Review of an antibody Fv designed against a Eubacteriales lipoprotein

The binder covers an acidic surface on a Eubacteriales protein annotated with a prokaryotic membrane lipoprotein lipid attachment site; the sequence may be just one domain. On one side are strands and a loop rich in carboxylates, and on the other are helices exposing aliphatic and aromatic side chains. Every structure and binding outcome here is computed, and none has been measured.

Target sequence: MSCPNCKCNKSKISNDEYEELKEYFKDEIQDYKIVDYIKDNGNHSSYVEVELEDYIVEIEDIDTDNLNLDKVIDALIRNSVK

Starting design: VH: EVQLVESGGGLVQPGGSLRLSCAASGFDFSRSRQHWVRQAPGKGLEWVASIRKLRDSIYYADSVKGRFTISADTSKNTAYLQMNSLRAEDTAVYYCARLDPSLLLRPFAYWGQGTLVTVSS VL: DIQMTQSPSSLSASVGDRVTITCRASQSIGLALAWYQQKPGKAPKLLIYSVSNLQSGVPSRFSGSRSGTDFTLTISSLQPEDFATYYCQQTYGKPRTFGQGTKVEIK

This is the structural model for those sequences.
């Protein structure tokens, strides 16, 4: 679960900068889809495959229920800001 | 360790052809975009072409479109730039470059050493 | 294409000087701005990404900042190894474009 109050993010990214990053990722994302697979231990799992200009990346820790572009963008920003 | 090594540069006459190679290691080659960037002698940097082999996503700069063809061989972790109908203004050091996906807004973090292409009579 | 206008084209400075290089984008690029250093005969080296983040191994005398579409690279106390050409690059639009470069020379 990411920081719901974003206090851990406000010391590094302003609300304006966050909105600029959202616009950046809106333009960068070409497509996304849920990919289901079976782990080596036999358990079912899923990830979100995101096609960007320079990469096709896999996001595993994302809620796939009612997946939408905003959720994908938020996950990309979280992984980019660290 | 990420390494990029260009090869294939040389002297060629106008109208001639040349094929550049960029051998890569330390990446998921097919899922990451390979870029070519060139630098004419005493001039700045100009992006030329790129390929992401997975789903064959290819782009060219207008200055080379129709004359250059980019390709990749995933079994060799190597990208190629086939340059045809070469002109004097194509004279440059050609670099291959890649992004580091962990860096925000994805700058060119990795560069090869470059290979010189000279187009002259 | 997004144009990056870099100034000055060249400058002369002494060791210990504070050096400032400016880059202006022709449209908004948000935080998508990188700086590179290039020495003669060598490939460019990433210095700063996302306006102000130092790449690993880059000395703290290098810093970057933004005001709107104006971006600044600052070297707080120039060292002998800093004589090089510096390029900005926008990474927002397609194609990614570079400034024309700023050559920093010893006075």
């Amino acid at each position: 679960m990411s920081c719901p109050n974003c206090k851990c993010n406000k010391s590094k990214i302003s609300n304006d900068e966050y909105e600029e990053l959202k616009e950046y990722f809106k333009d960068e994302i070409q497509d996304y889809k849920i990919v289901d697979y079976i782990k080596d231990n036999g358990n079912h799992s899923s990830y979100v495959e995101v096609e960007l200009e320079d990469y096709i990346v896999e996001i595993e820790d994302i809620d796939t229920d009612n997946l939408n572009l905003d959720k994908v963008i938020d996950a990309l920003i979280r992984n980019s800001v660290k | 360790e990420v390494q990029l090594v260009e090869s294939g540069g040389g002297l060629v006459q106008p109208g001639g052809s040349l094929r550049l190679s960029c051998a890569a290691s330390g990446f998921d080659f097919s899922r990451s975009r390979q870029h070519w960037v060139r630098q004419a002698p005493g001039k700045g940097l100009e992006w030329v072409a790129s390929i992401r082999k997975l789903r064959d996503s290819i782009y060219y700069a207008d200055s080379v479109k129709g004359r250059f063809t980019i390709s990749a061989d995933t079994s060799k972790n190597t990208a190629y730039l086939q340059m045809n109908s070469l002109r004097a203004e194509d004279t440059a050091v050609y670099y291959c470059a890649r992004l580091d996906p962990s860096l925000l807004l994805r700058p060119f973090a990795y560069w090869g050493q470059g290979t010189l292409v000279t187009v002259s009579s | 294409d997004i144009q990056m206008t870099q100034s000055p084209s060249s400058l002369s400075a002494s060791v210990g000087d504070r050096v400032t290089i400016t880059c202006r984008a022709s449209q908004s690029i948000g935080l998508a701005l990188a700086w590179y250093q290039q020495k003669p005969g060598k490939a460019p080296k990433l210095l700063i990404y996302s306006v102000s983040n130092l790449q690993s191994g880059v000395p703290s005398r290098f810093s970057g900042s933004r005001s709107g579409t104006d971006f600044t690279l600052t070297i707080s106390s120039l060292q002998p190894e800093d004589f090089a050409t510096y390029y900005c690059q926008q990474t927002y639009g397609k194609p990614r474009t570079f400034g024309q470069g700023t050559k920093v020379e010893i006075k």

Binder residues are marked VH or VL and numbered sequentially along each chain, without an antibody numbering scheme. Unmarked residues belong to the target. Each mutant is made from, and compared with, the baseline, meaning the best design so far.

1. VH H35K replaces a histidine hydrogen-bonded to Asp54, and VH P101F replaces a CDR-H3 proline resting against Tyr55. Modelled with the target, this mutant seems no different as a binder. The lysine forms a salt bridge with Asp54 and the phenylalanine reaches both Tyr55 and Val57. Two hydrogen bonds from the CDR-H3 backbone to Tyr55 disappear, perhaps cancelling those gains.

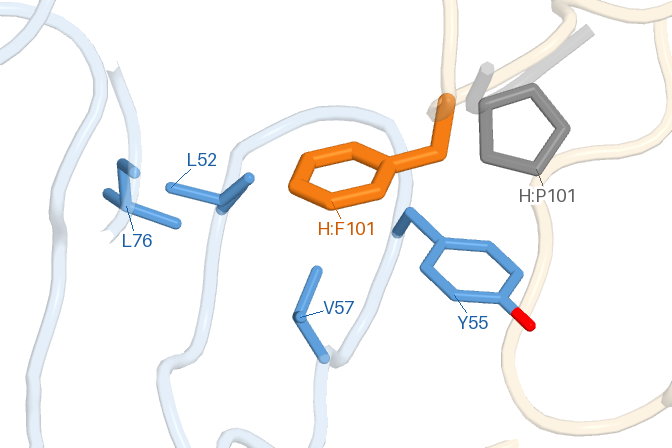
VH P101F near Tyr55 and Val57, with the old side chain in gray, the new one in orange and target residues in blue. Each close-up shows one of several predicted models, with close polar atoms joined by dashes; some don't hold up in repeat predictions, and the text doesn't count them.

2. VH L99I changes a residue contacting Asp54 and Tyr55. In CDR-L1, VL G30I changes one that grazes Glu20, and VL L31I one lying against Glu17 and Leu21. I read the prediction as a gain for binding, and all three join the baseline. VH Ile99 keeps Tyr55, VL Ile31 keeps both partners, and VL Ile30 packs against Glu20 and Tyr24. Covering more helix with a nonpolar side chain plausibly helps, though no change is tested alone.

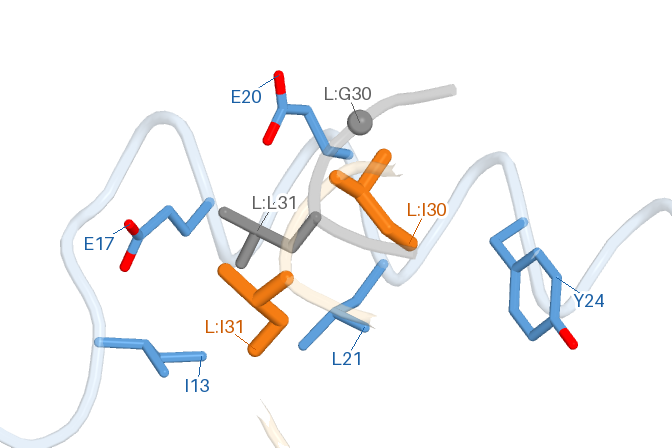
VL G30I and VL L31I beside Glu17, Glu20, Leu21 and Tyr24.

3. VH L54F enlarges a CDR-H2 residue that only brushes Ile56. Its computed binding is on par with the baseline's. The ring does settle against Ile56, but extra nonpolar contact here apparently buys little.

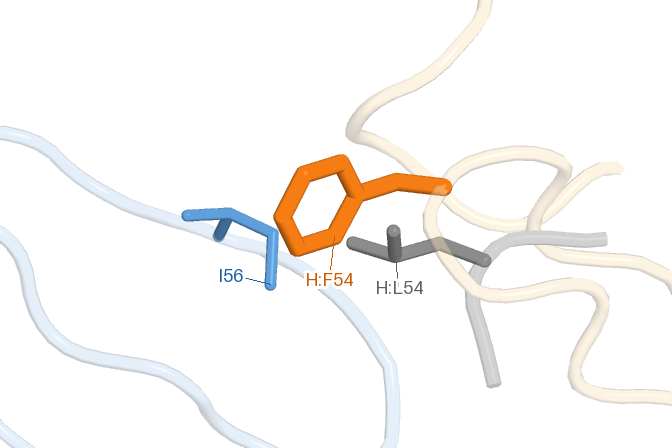
VH L54F next to Ile56.

4. VH R55N removes an arginine that lies along Glu51 and forms a salt bridge with it. The mutant shows unchanged binding in the prediction. Asparagine hardly reaches Glu51, so this bridge looks dispensable, possibly because VH Arg52 pairs with the same carboxylate.

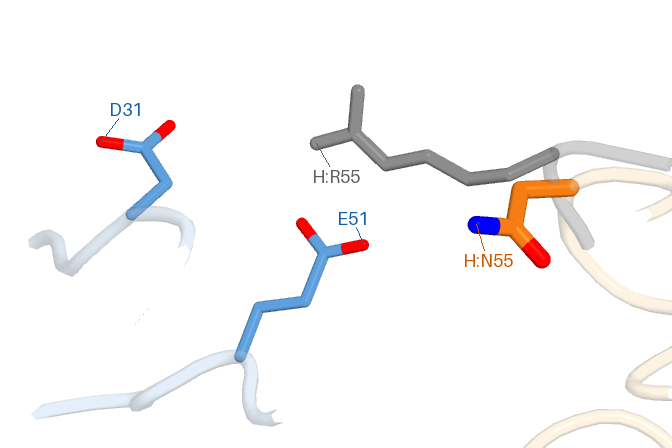
VH R55N with Asp31 and Glu51.

5. VH R52S and VH R55S remove both arginines paired with Glu51, the first of which also bonds to the backbone of Leu52 and Glu53. VH I99P replaces a contact with Tyr55. The modelled mutant appears to bind about as well as the baseline. The serines make only glancing contact and the proline has no steady partner. The binder shifts, bringing VH Leu54 onto Tyr55 and VL Ile30 onto Leu21, which may compensate.

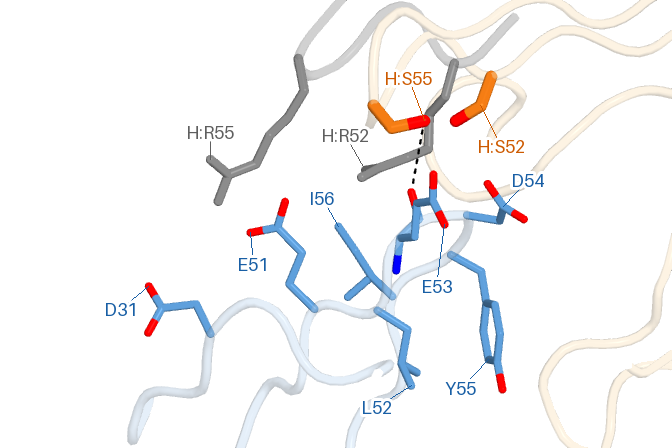
VH R52S and VH R55S near Glu51, Leu52, Glu53 and Asp54.

6. VH R31E reverses a charge paired with Glu49, on a residue also touching Ile56. VH L54R replaces a marginal Ile56 contact, and VH L105D a leucine packed against Leu21 and Tyr24. To my eye the model shows a loss for binding. VH Arg54 gains a bridge to Glu51, but VH Glu31 is barely engaged, VH Asp105 has no stable contact, and VL Ile31 leaves the helix. Either new carboxylate could be unwelcome on so acidic a target.

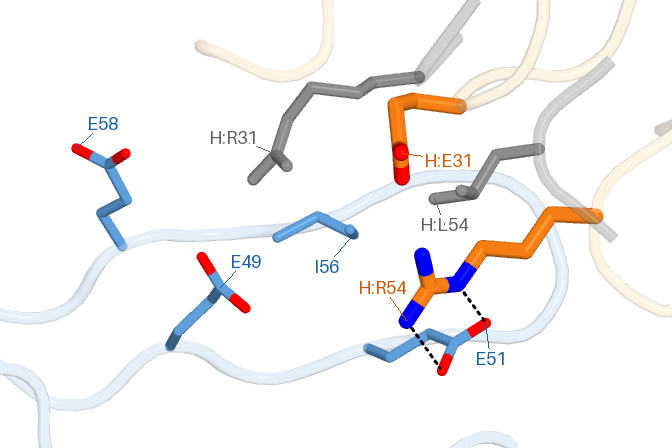
VH R31E and VH L54R with Glu49, Glu51, Ile56 and Glu58.

7. VH R33S removes a salt bridge to Asp54, VH L105H replaces the leucine on Leu21 and Tyr24, and VL K94R changes a lysine paired with Glu53. Predicted binding is level with the baseline. VH Ser33 keeps the backbone hydrogen bond to Asp54, VH His105 touches the target only lightly, and VL Arg94 bridges Glu28 and Asp54. Gains and losses may be offsetting each other.

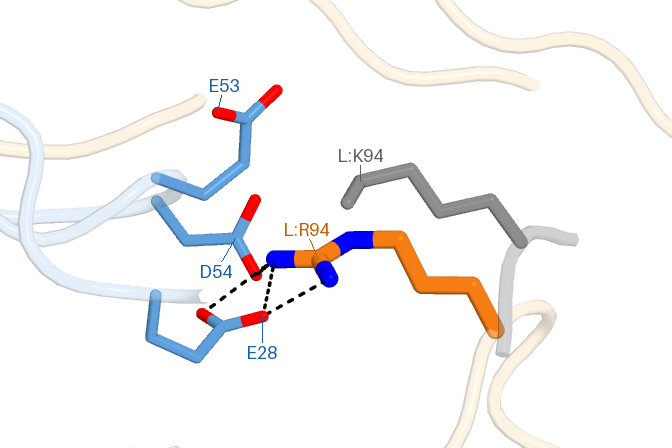
VL K94R among Glu28, Glu53 and Asp54.

8. VH L104P changes a CDR-H3 leucine that contacts Phe25 and Ser80. The mutant shows better predicted binding and becomes the baseline. Proline keeps only Ser80, while hydrogen bonds form from VH Arg33 to the Glu53 backbone and from VH His35 to Asp54. The local contacts do not explain the gain; a more compact residue may let the binder seat better.

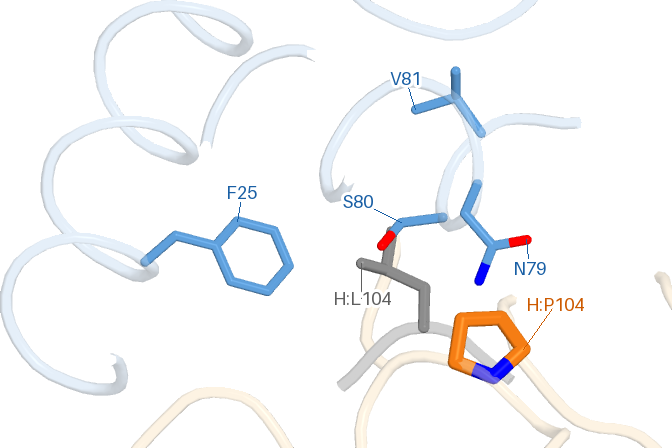
VH L104P near Phe25, Asn79, Ser80 and Val81.

9. VH P104A replaces that proline on Ser80. In the modelled complex, the mutant seems neither stronger nor weaker, so proline stays. Alanine contacts Ser80 too, suggesting that small size matters more here than the rigidity of the ring.

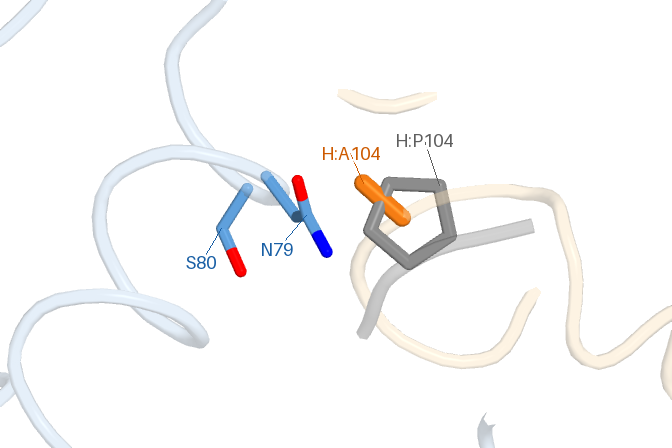
VH P104A beside Asn79 and Ser80.

10. VH R33E reverses an arginine that now holds Glu53 and Asp54 through salt bridges and hydrogen bonds. VL N53R changes a residue just reaching Lys82. As I see it, the pair is a large predicted loss. VL Arg53 bonds to the Asn79 backbone and packs against Lys82, but VH Glu33 puts a negative charge beside Asp54. Since serine was tolerated there in mutant 7, repulsion is the likelier cause, although the two changes are not separated.

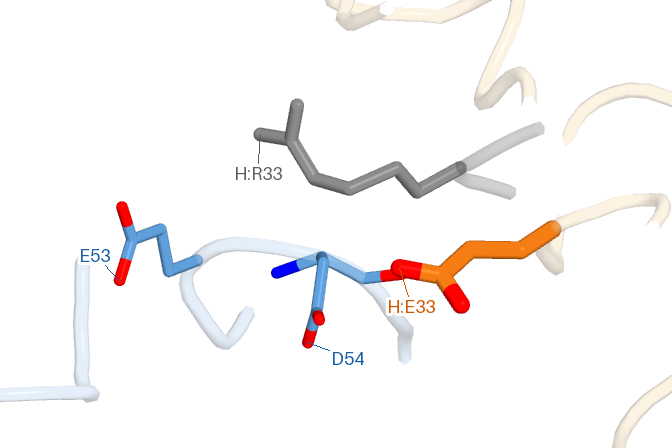
VH R33E facing Glu53 and Asp54.

11. VH R55S removes the arginine lying on Gln30 and paired with Glu51, while VH L103I changes a residue skimming Tyr55. Computed binding falls below the baseline's. The serine hydrogen-bonds to Glu51 and the isoleucine makes no lasting contact. Mutants 4 and 5 tolerated losing this arginine, so the branched isoleucine may disturb CDR-H3, or the newer baseline may depend more on the bridge.

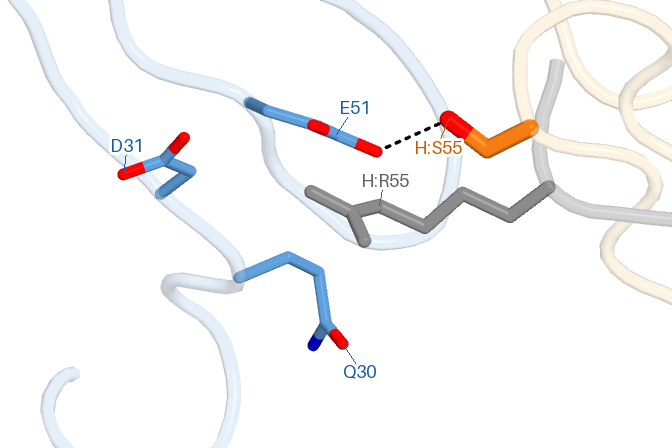
VH R55S with Gln30, Asp31 and Glu51.

12. In CDR-L3, VL Y92S removes a ring packed against Tyr24, and VL K94H a lysine bridging Glu28 and Glu53. The mutant shows much poorer binding in the model. Serine scarcely reaches Tyr24, and histidine offers only a hydrogen bond to Glu53. Losing aromatic packing and charge pairing together probably weakens this loop's hold, in unknown proportions.

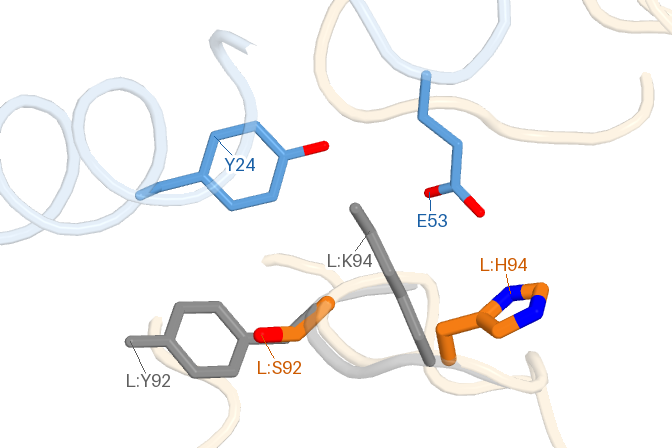
VL Y92S and VL K94H near Tyr24 and Glu53, with the old binder superposed on the new pose.

13. VH L105R puts a charge in place of the leucine now contacting Tyr24 and Ser80. Modelled with the target, this mutant looks a far weaker binder. Arginine packs against Leu21 and Tyr24 without forming a salt bridge, and the pose shifts, separating VH Pro104 from Ser80 and VH Arg31 from Glu49. This nonpolar patch seems to suit a charge poorly, consistent with the aspartate in mutant 6 and the tolerated histidine in mutant 7.

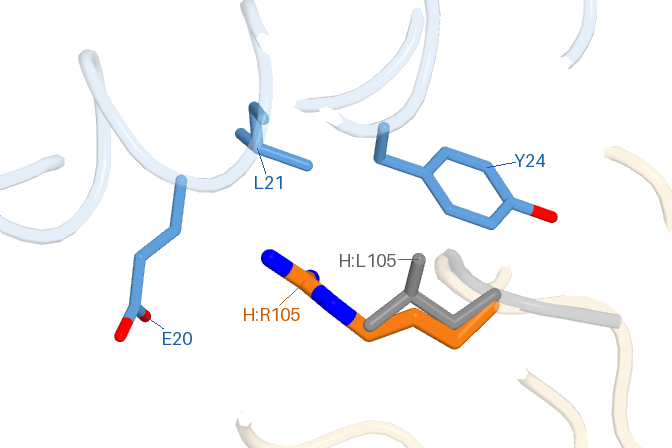
VH L105R near Glu20, Leu21 and Tyr24, with the old binder superposed on the new pose.

14. VH I99F enlarges the residue packed against Tyr55. I take the computed result as a loss for binding. Phenylalanine touches both Asp54 and Tyr55, and nothing else changes, so the contacts give no clear reason. The ring may be too bulky for this spot.

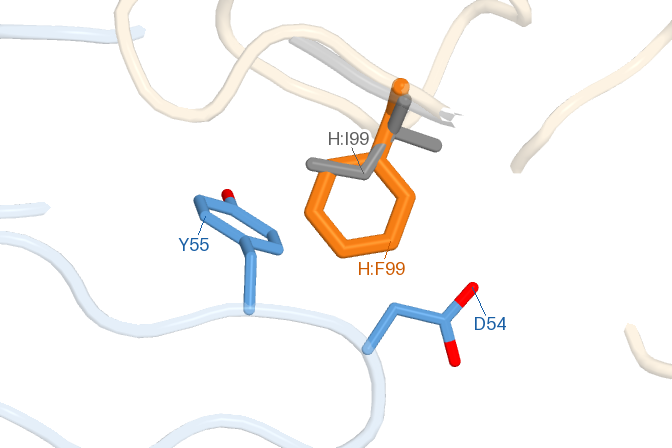
VH I99F against Asp54 and Tyr55.

15. VH H35N changes the histidine bonded to Asp54, VH I99K the isoleucine on Tyr55, and VL Y92R the tyrosine on Tyr24. Predicted binding is far below the baseline's. VH Lys99 bridges to Asp54 and VL Arg92 to Asp27, each still touching its tyrosine, but VH Asn35 loses contact and VH Arg106 releases Tyr24 and Glu28. The new salt bridges may not repay the cost of burying charges where uncharged side chains packed.

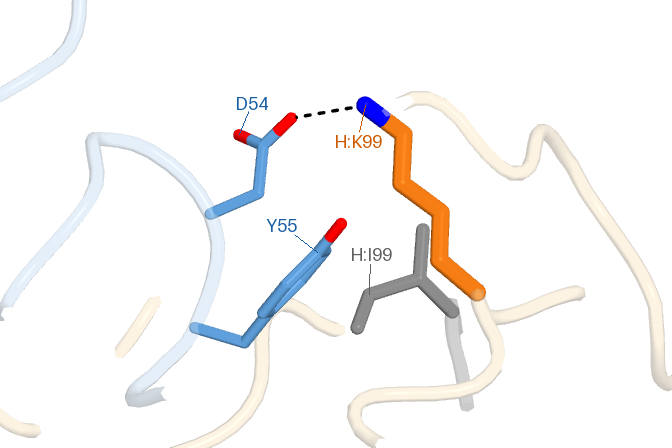
VH I99K against Asp54 and Tyr55.

16. VH R52N removes the arginine engaging Glu51 and the backbone of Leu52 and Glu53, and VL R96F removes a bridge to Asp54. The mutant shows unchanged binding as modelled. Asparagine retains the bond to the Glu53 backbone, phenylalanine merely grazes Asp54, and VH Arg31 gains a bridge to Glu58. With other basic residues nearby, neither arginine appears essential.

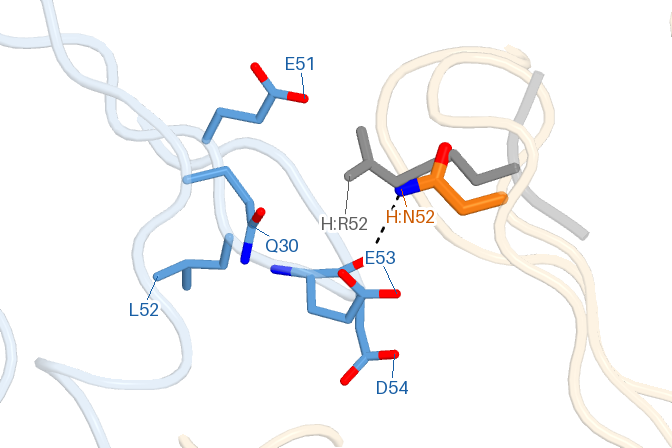
VH R52N near Glu51, Leu52, Glu53 and Asp54.

17. VH H35R, VH L54K and VH P101Y replace residues contacting Asp54, Glu51 and Tyr55, respectively. The modelled mutant is seemingly a much weaker binder. Yet the arginine bridges to Asp54, the lysine bridges to Glu51, and the tyrosine keeps Tyr55 while bonding to the Asp54 backbone. These contacts do not account for the drop. Crowding is possible, though the similar substitutions in mutant 1 were tolerated.

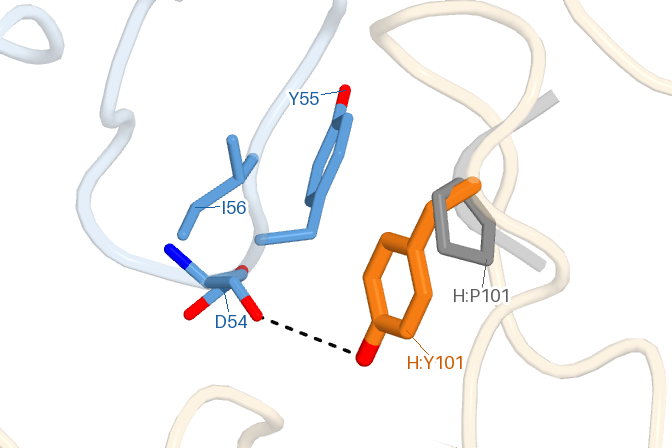
VH P101Y beside Asp54, Tyr55 and Ile56.

18. VH R106P removes an arginine bonded to Tyr24 and paired with Glu28, and VL K94R changes the lysine bridging Glu28 and Glu53. The way I see it, the pair is a predicted gain, and both changes enter the baseline. VH Pro106 packs against Tyr55, while VL Arg94 bridges Glu28 and Asp54 and lies along Glu53. The proline may steady CDR-H3 while the arginine keeps Glu28 paired. VL K94R also appeared in the neutral mutant 7, so neither change can be credited alone.

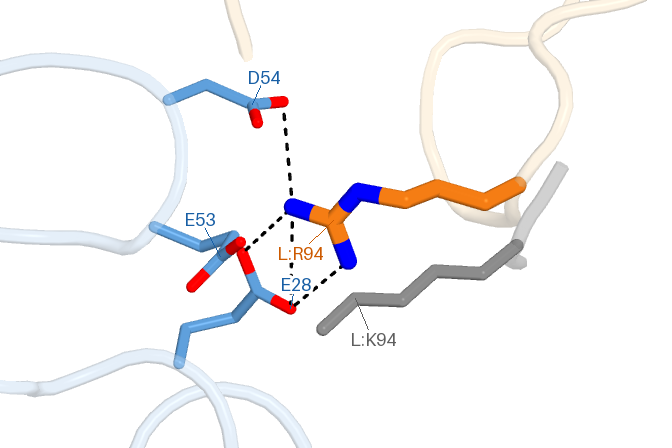
VL K94R with Glu28, Glu53 and Asp54.

Mutant 18 is the best design overall and is predicted to bind far better than the starting Fv, with a confidently modelled interface. It carries VH L99I, L104P and R106P, and VL G30I, L31I and K94R.

Final design: VH: EVQLVESGGGLVQPGGSLRLSCAASGFDFSRSRQHWVRQAPGKGLEWVASIRKLRDSIYYADSVKGRFTISADTSKNTAYLQMNSLRAEDTAVYYCARIDPSLPLPPFAYWGQGTLVTVSS VL: DIQMTQSPSSLSASVGDRVTITCRASQSIIIALAWYQQKPGKAPKLLIYSVSNLQSGVPSRFSGSRSGTDFTLTISSLQPEDFATYYCQQTYGRPRTFGQGTKVEIK

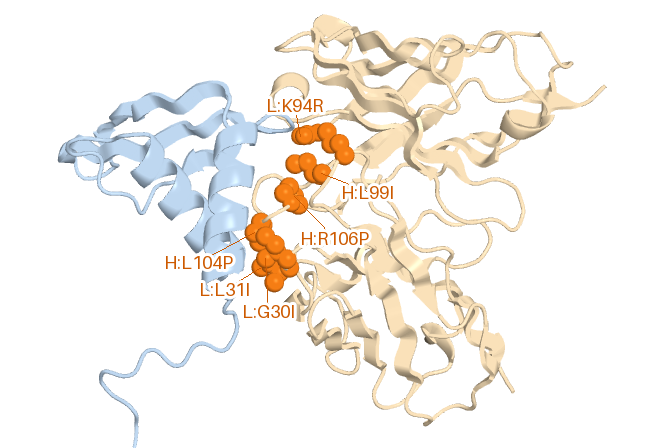
The final complex, with the target in pale blue, the binder in pale orange and side chains that differ from the start as orange spheres.

On this target, the predictions favor basic residues facing the carboxylates and uncharged packing around the two tyrosines. VH Arg33 and VL Arg94 serve Glu53, Asp54 and Glu28, and VH Arg31 serves Glu49 and Glu58. The arginines at VH 52, VH 55 and VL 96 add salt bridges but can be lost in some combinations.

Tyr55 suits compact nonpolar partners, such as VH Ile99 and VH Pro106. On the helices, the favored arrangement has isoleucines at VL 30 and 31, with VL Tyr92 and VH Leu105 against Tyr24. Proline or alanine fits at VH 104, beside Ser80.

The models argue against a charge at VH 105 and an aromatic ring at VH 99. Less directly, since these changes came in groups, they disfavor acids at VH 31 or 33 and stripping VL 92 and 94 of their ring and charge. Adding salt bridges is no dependable route either, as several mutants gain them and are still predicted to bind much less well.